# Interface substitutions in a nanobody against mycoredoxin 1

The target is mycoredoxin 1 from Corynebacterium.

Target sequence: MSDPVTIYMTDWCPFCKKLISNLDRTETPYTLINVDEDTEAATWVESVNEGNRVVPTVRYSDGTHATNPPAGDVRGKHAELSA

Starting nanobody (VHH), numbered sequentially along the chain: EVQLVESGGGLVQPGGSLRLSCAASGGTSSGYYDGWFRQAPGKEREFVAAIDTRNGDTAYADSVKGRFTISADNSKNTAYLQMNSLKPEDTAVYYCAKVNRYGELDWGQGTLVTVSS

The two are predicted to dock like this:
Amino acid sequence: MSDPVTIYMTDWCPFCKKLISNLDRTETPYTLINVDEDTEAATWVESVNEGNRVVPTVRYSDGTHATNPPAGDVRGKHAELSA
Amino acid sequence: EVQLVESGGGLVQPGGSLRLSCAASGGTSSGYYDGWFRQAPGKEREFVAAIDTRNGDTAYADSVKGRFTISADNSKNTAYLQMNSLKPEDTAVYYCAKVNRYGELDWGQGTLVTVSS
Repeated sequence: MSDPVTIYMTDWCPFCKKLISNLDRTETPYTLINVDEDTEAATWVESVNEGNRVVPTVRYSDGTHATNPPAGDVRGKHAELSA
Repeated sequence: EVQLVESGGGLVQPGGSLRLSCAASGGTSSGYYDGWFRQAPGKEREFVAAIDTRNGDTAYADSVKGRFTISADNSKNTAYLQMNSLKPEDTAVYYCAKVNRYGELDWGQGTLVTVSS
């Protein structure tokens, strides 16, 4: 079963680190895509953020997304999509 | 291209407080993260604090949590760093930074903070 949560991130972004750390603490699974290394990923992030490359941006398996969401929202959405 | 000017640095005793300001000019309509970094002599520049100016979320380095507070006044294009309970290890040149719409950092020139008795 593929992970319902994909996090578009960079290695240097403190908000990305904060989100990832909090999800790790709750053992919430996710996939990471580093937008510094993936031009198509960066383009998608910009397309959902009014042309701005805002990280972290989370993409869910149901086709929705959230920009810099709290970890609790991501965990809740993951649980919903895994049910 | 944005111009960032830090101010508020100076000499302060341990336990003291300082408030740094970072004023932006030159039009940065796409800025959504403001941040502060610092660099002590002979060390690499390190992250201190960041704020998401859209929703108010903040992130801090562990070494400053509970002592430093970042804030922003979007109407003035200005970010602030309130530094309380200062310690000698906080001595550094403090740089503000803004993220542009391409995810790149624009840097200020720096302001020196010295914490010494």

All structures and binding effects described here are computed predictions that would need to be confirmed by experiment.

## CDR2 and CDR1 around target N68 and F15

N55D, in CDR2, is predicted to make the binder less potent than the starting design. Binder N55 only grazes target N68, and the aspartate that replaces it has no lasting contact with the target. So small a loss hardly explains the result. One possibility is that another negative charge is unfavorable in a loop that already holds binder D52 and D57. The starting design is retained.

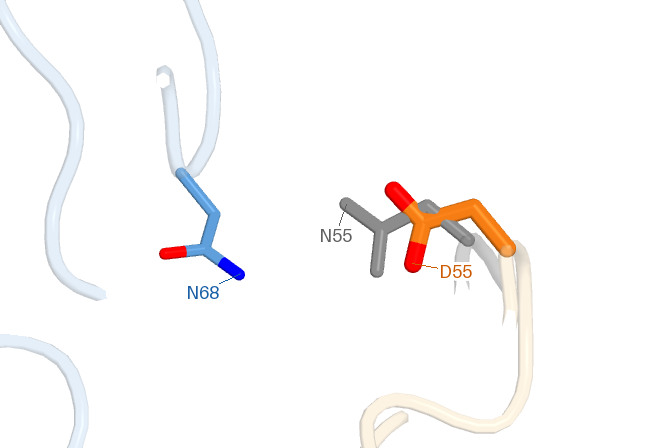
N55D beside target N68, with the old side chain in gray, the new one in orange and target residues in blue. The close-ups each come from a single predicted structure, whose polar contacts are dashed; the discussion ignores those that don't recur across predictions.

Once Y33M/R54Q is introduced, the modelled interaction with the target weakens. In CDR1, binder Y33 rests against target F15 and forms a hydrogen bond to the backbone of target V55. Methionine cannot keep that bond, although it reaches target W12, P14 and F15. Binder A50 also gains contact with target P14, as do binder V99 and L105 with target W12. In CDR2, glutamine loses the contact that binder R54 makes with target T67. The added nonpolar contacts apparently do not offset the losses, but the cost cannot be assigned to either substitution. Neither is kept.

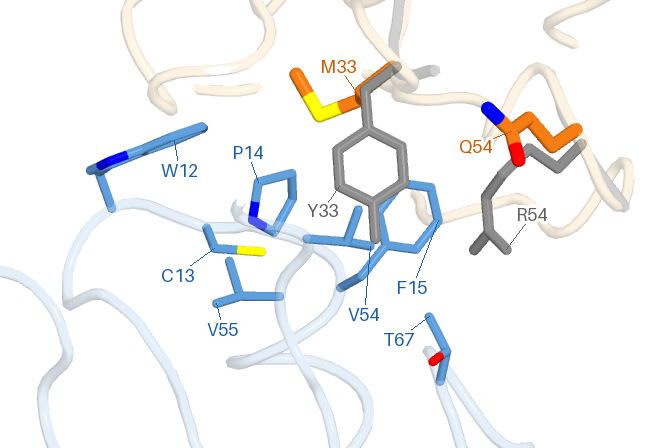
Y33M/R54Q with nearby target residues, including W12, P14, F15, V55 and T67.

## CDR3 and CDR1 around target W12

For this binder, G103L in CDR3 is predicted to help binding. Glycine, having no side chain, only brushes target W12 and R53, whereas leucine lies against both and also reaches target V55. The branched hydrocarbon probably fills space between the indole ring, the valine and the aliphatic part of the arginine, burying nonpolar surface. This mutant becomes the best design so far.

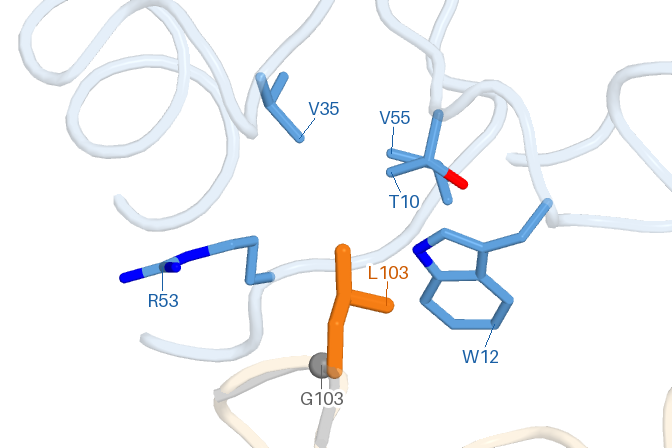
G103L among target T10, W12, V35, R53 and V55.

The expectation for Y33F, added in CDR1, is that it strengthens binding. Removing the hydroxyl gives up the hydrogen bond to the backbone of target V55, but the ring now meets target W12 and P14 as well as F15. Binder V99 and L105 also settle against target W12. This patch seems to reward nonpolar packing more than that hydrogen bond. Methionine reaches the same target residues in Y33M/R54Q, so the different outcome may reflect a better fit of the rigid ring, the retention of binder R54, or both. Y33F is carried forward with G103L.

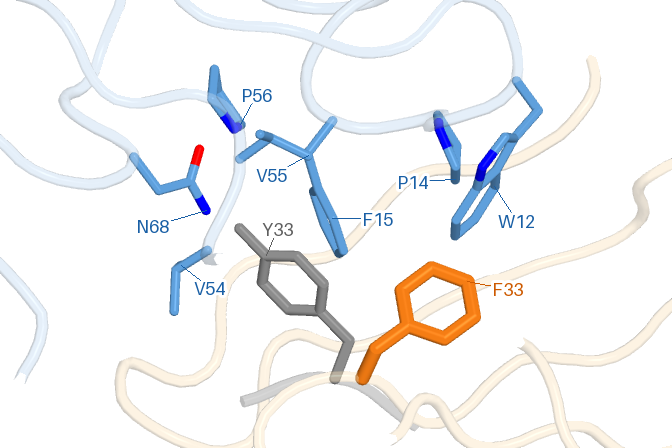
Y33F with surrounding target residues, including W12, P14, F15 and V55.

Carrying Y32D/L103F, the binder is expected to attach far less firmly than the best design so far. Before the change, binder Y32 in CDR1 lies against target V54, and binder L103 sits among target W12, R53 and V55. The mutant cannot be placed reliably on the target, so its contacts are unknown. A carboxylate may suit the valine surface poorly, or phenylalanine may be too bulky for the leucine site. Both substitutions are dropped.

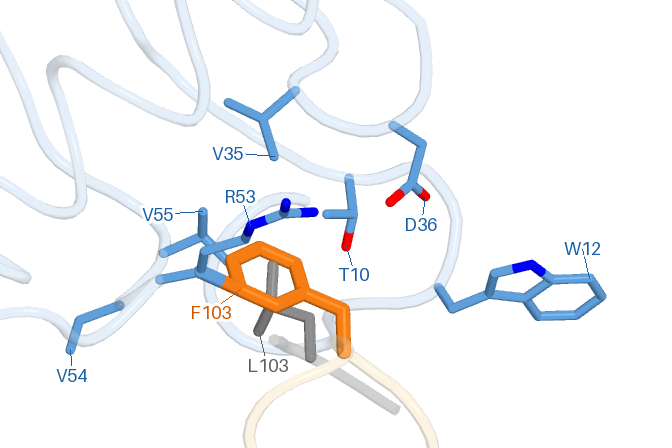
The L103F substitution with nearby target residues, including W12, R53, V54 and V55.

The reversion L103G falls far below the best design so far in predicted binding. Glycine again only skims target W12 and R53 and no longer reaches target V55, while binder Y102 loses contact with target E46. Hydrogen bonds appear from binder Y32 to the backbone of target R53, and from the backbone of binder Y102 to the same arginine, but they seem a poor exchange for the buried leucine. This single change supports the value of binder L103 when F33 is also present, and the leucine stays.

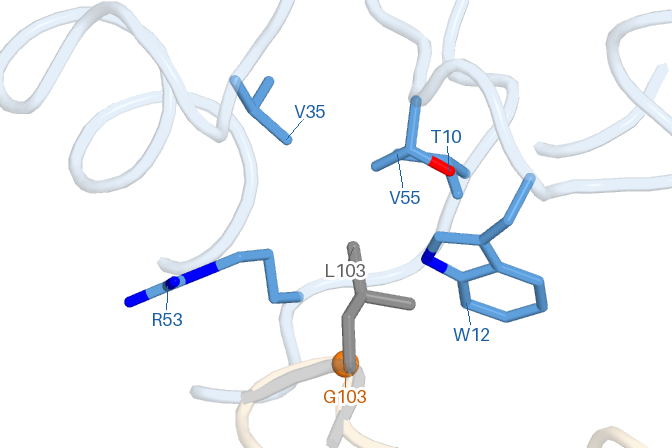
L103G among target T10, W12, V35, R53 and V55.

## CDR1 and CDR2 around target V54 and N68

Y32G/D52E is predicted to leave the binder much less potent than the best design so far. Glycine removes the CDR1 ring that covers target V54. In CDR2, the longer glutamate still touches target F15 but lacks the hydrogen bond that binder D52 makes to target N68. Binder A59 also parts from target P14, and binder V99 from target W12, suggesting a wider loosening of the interface. The effects of the two substitutions are not separated, and neither is kept.

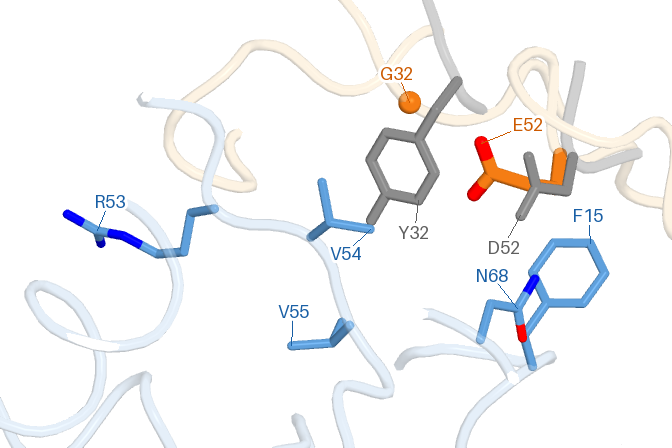
Y32G/D52E with target F15, R53, V54, V55 and N68.

Once D52N/N55D is made in CDR2, the computed interaction is strengthened. Binder N52 remains against target F15 but gives up the hydrogen bond to target N68, which now bonds to binder D55 and D57. Binder R54 gains a salt bridge with target E50 and leans on target V54.

N55D alone is unfavorable in the starting design, where it adds a negative charge. Here the paired change moves a charge along the loop without adding one, which may allow a better polar network. The background also differs by Y33F/G103L, so this explanation is tentative. The mutant becomes the best design so far.

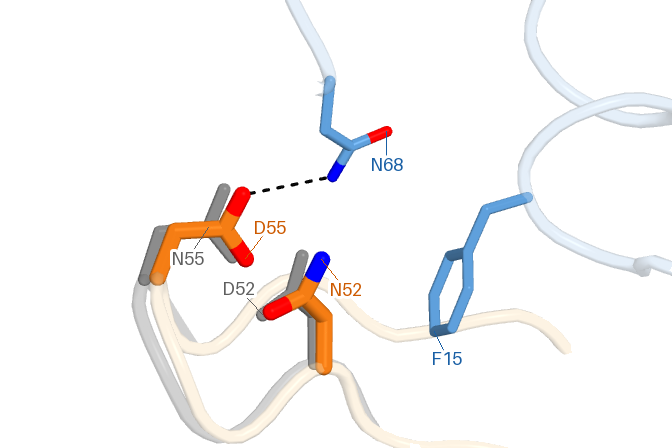
D52N/N55D beside target F15 and N68.

## CDR3 along target W12 and G51 to R53

For this binder, V99T in CDR3 is predicted to be roughly neutral. Valine and threonine both touch target W12. They are similar in size and both branch at the beta carbon, so shape may matter more here than a fully nonpolar surface. With no clear gain, valine is retained.

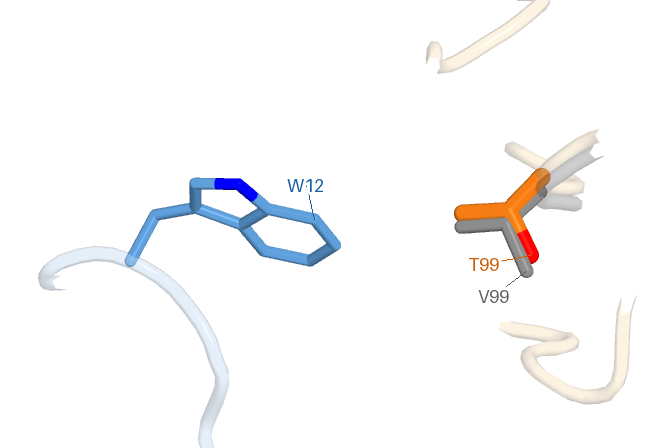
V99T beside target W12.

R101L/E104S, also in CDR3, is expected to weaken binding. Binder R101 makes a hydrogen bond to the backbone of target G51, lies along target N52 and pairs backbone to backbone with target R53. Leucine holds none of these contacts. Binder position 104 has no persistent partner on the target as either glutamate or serine.

The backbone of binder L103 gains a hydrogen bond to target W12, but binder Y102 leaves target E46 and R53, and binder A59 leaves target P14. The contacts point to loss of the arginine as the likelier cause, although no mutant isolates it. The pair is discarded.

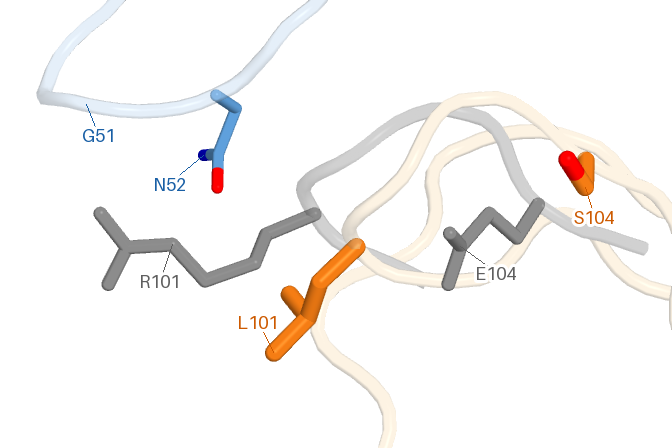
R101L/E104S with target G51 and N52.

## CDR2 and CDR1 across target F15, K18 and the nearby loops

Carrying I51K in CDR2, the binder is predicted to attach about as firmly as the best design so far. Isoleucine and lysine both make only glancing contact with target F15, which probably explains why such a large change in chemistry has little effect. Isoleucine is retained.

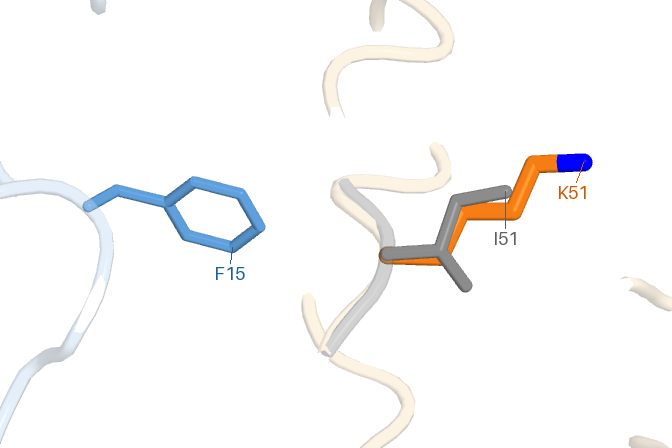
I51K beside target F15.

Set against the best design so far, the CDR2 pair N52W/R54T performs far worse in predicted binding. Binder N52 ordinarily sits against target F15, while binder R54 pairs with target E50 and touches target V54. No dependable binding arrangement emerges for the mutant. Tryptophan may be too large for the space beside the target's phenylalanine, and threonine has neither the reach nor the charge for the salt bridge. Neither substitution is carried forward.

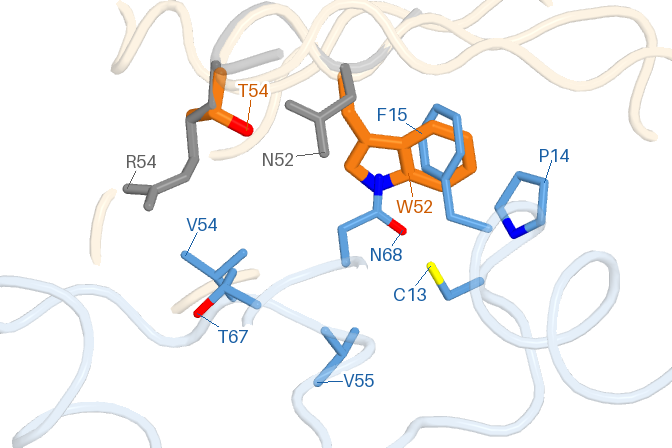
N52W/R54T laid onto the earlier design's pose, with target residues including P14, F15, V54, T67 and N68.

D55N/D57Y, in CDR2, is predicted to render the binder much less potent. Binder D57 touches target F15, forms a salt bridge with target K18 and bonds to target N68. Tyrosine exchanges all of these for contact with target P70. Binder N55 still makes a hydrogen bond to target N68, now to its backbone. Binder Y32 gains contact with target N52 but loses its bond to the backbone of target V55, and binder R54 leaves target V54. Removing both carboxylates probably disrupts the loop's polar network, and the aspartates are kept.

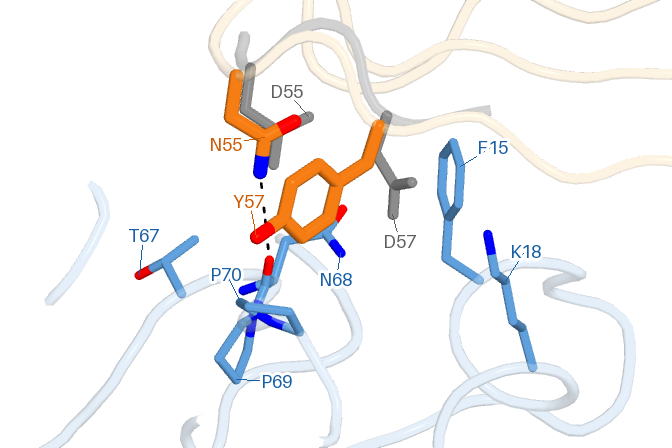
D55N/D57Y with target F15, K18, T67, N68, P69 and P70.

Once D55N/V99A is introduced, the modelled interaction is severely undermined. In CDR2, binder N55 scarcely reaches target N68, binder D57 loses its hydrogen bond to that residue, and binder R54 again separates from target V54. In CDR3, alanine appears too short to maintain the contact with target W12 that valine and threonine provide. Separate parts of the interface are affected, so either substitution could contribute. Both are dropped.

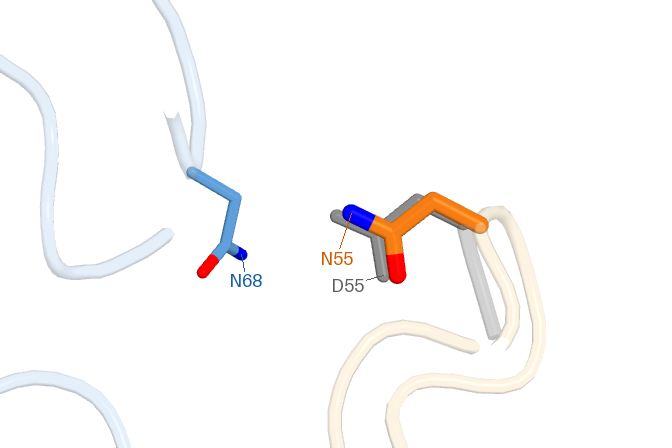
The D55N substitution beside target N68.

For this binder, D57H in CDR2 is predicted to hinder binding greatly. Histidine preserves a hydrogen bond to target N68 but loses the salt bridge to target K18 and the contact with target F15. Binder R54 also moves off target V54. As a single substitution, this mutant isolates position 57 and suggests that hydrogen bonding alone is insufficient there: a larger, mostly neutral ring cannot replace a compact carboxylate opposite the lysine. Aspartate is retained.

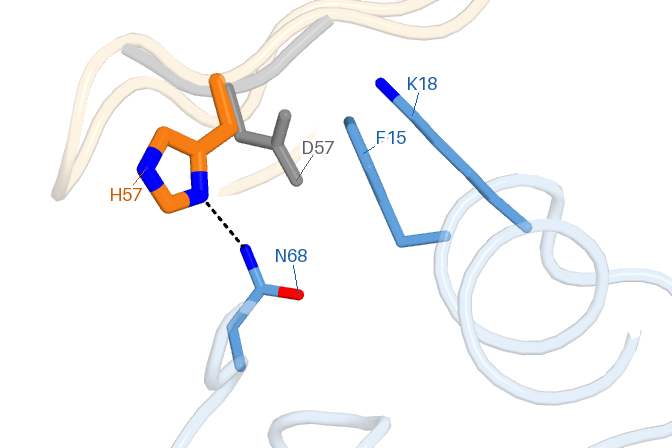
D57H with target F15, K18 and N68.

The expectation for Y32V/T58F is much weaker binding. In the best design so far, binder Y32 in CDR1 covers target V54 and bonds to the backbone of target V55, whereas valine only grazes target R53, V54 and V55. In CDR2, position 58 bonds to target K18 through its own backbone, and phenylalanine preserves this. The salt bridge between binder R54 and target E50 is lost. Every mutant that replaces binder Y32 fares far worse, which suggests that the tyrosine matters, but each also carries a second substitution. This pair is not kept.

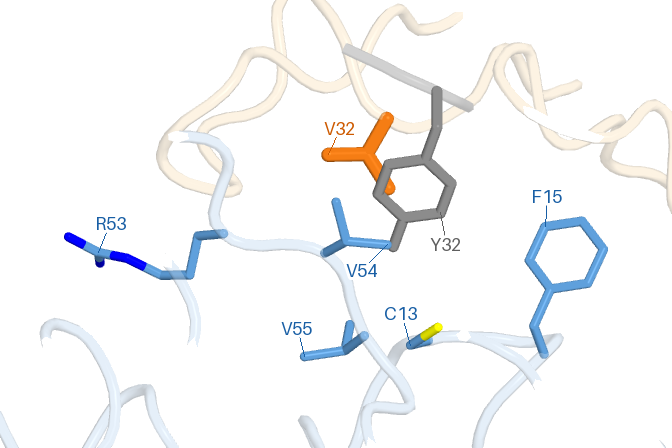
The Y32V substitution with target C13, F15, R53, V54 and V55.

## The interface as a whole

The best design overall carries Y33F/D52N/N55D/G103L. Its predicted binding is far better than that of the starting nanobody, and its interface is modelled with confidence.

Final sequence: EVQLVESGGGLVQPGGSLRLSCAASGGTSSGYFDGWFRQAPGKEREFVAAINTRDGDTAYADSVKGRFTISADNSKNTAYLQMNSLKPEDTAVYYCAKVNRYLELDWGQGTLVTVSS

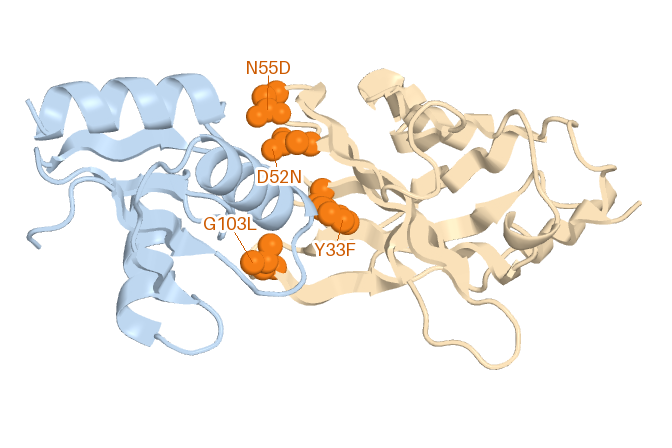
The final complex, with the target in pale blue, the binder in pale orange and the Y33F/D52N/N55D/G103L side chains as orange spheres.

The predictions favor nonpolar coverage of target W12, P14, F15 and V55. The clearest evidence is for phenylalanine at binder position 33 and leucine at 103, each supported by a single substitution. Binder F47, A50, A59, V99 and L105 complete this surface. Threonine is tolerated at binder position 99, as is lysine at the peripheral position 51, but neither offers a gain.

Around that patch, the predictions favor specific polar partners. Binder position 57 is best served by aspartate facing target K18. Binder N52 and D55 are favored as a pair, in an arrangement where binder D55 and D57 engage target N68 and binder R54 reaches target E50. Binder Y32 and R101 hold the target loop from G51 to V55 and appear worth preserving, although the evidence for them, as for binder R54, comes from double mutants.

In the binder, the predictions argue against glycine at 103, loss of the carboxylate at 57, and an aspartate at 55 while 52 is still acidic. Less certainly, they disfavor small side chains at 32 and 99, larger ones at 52 and 103, and replacement of the arginines at 54 and 101.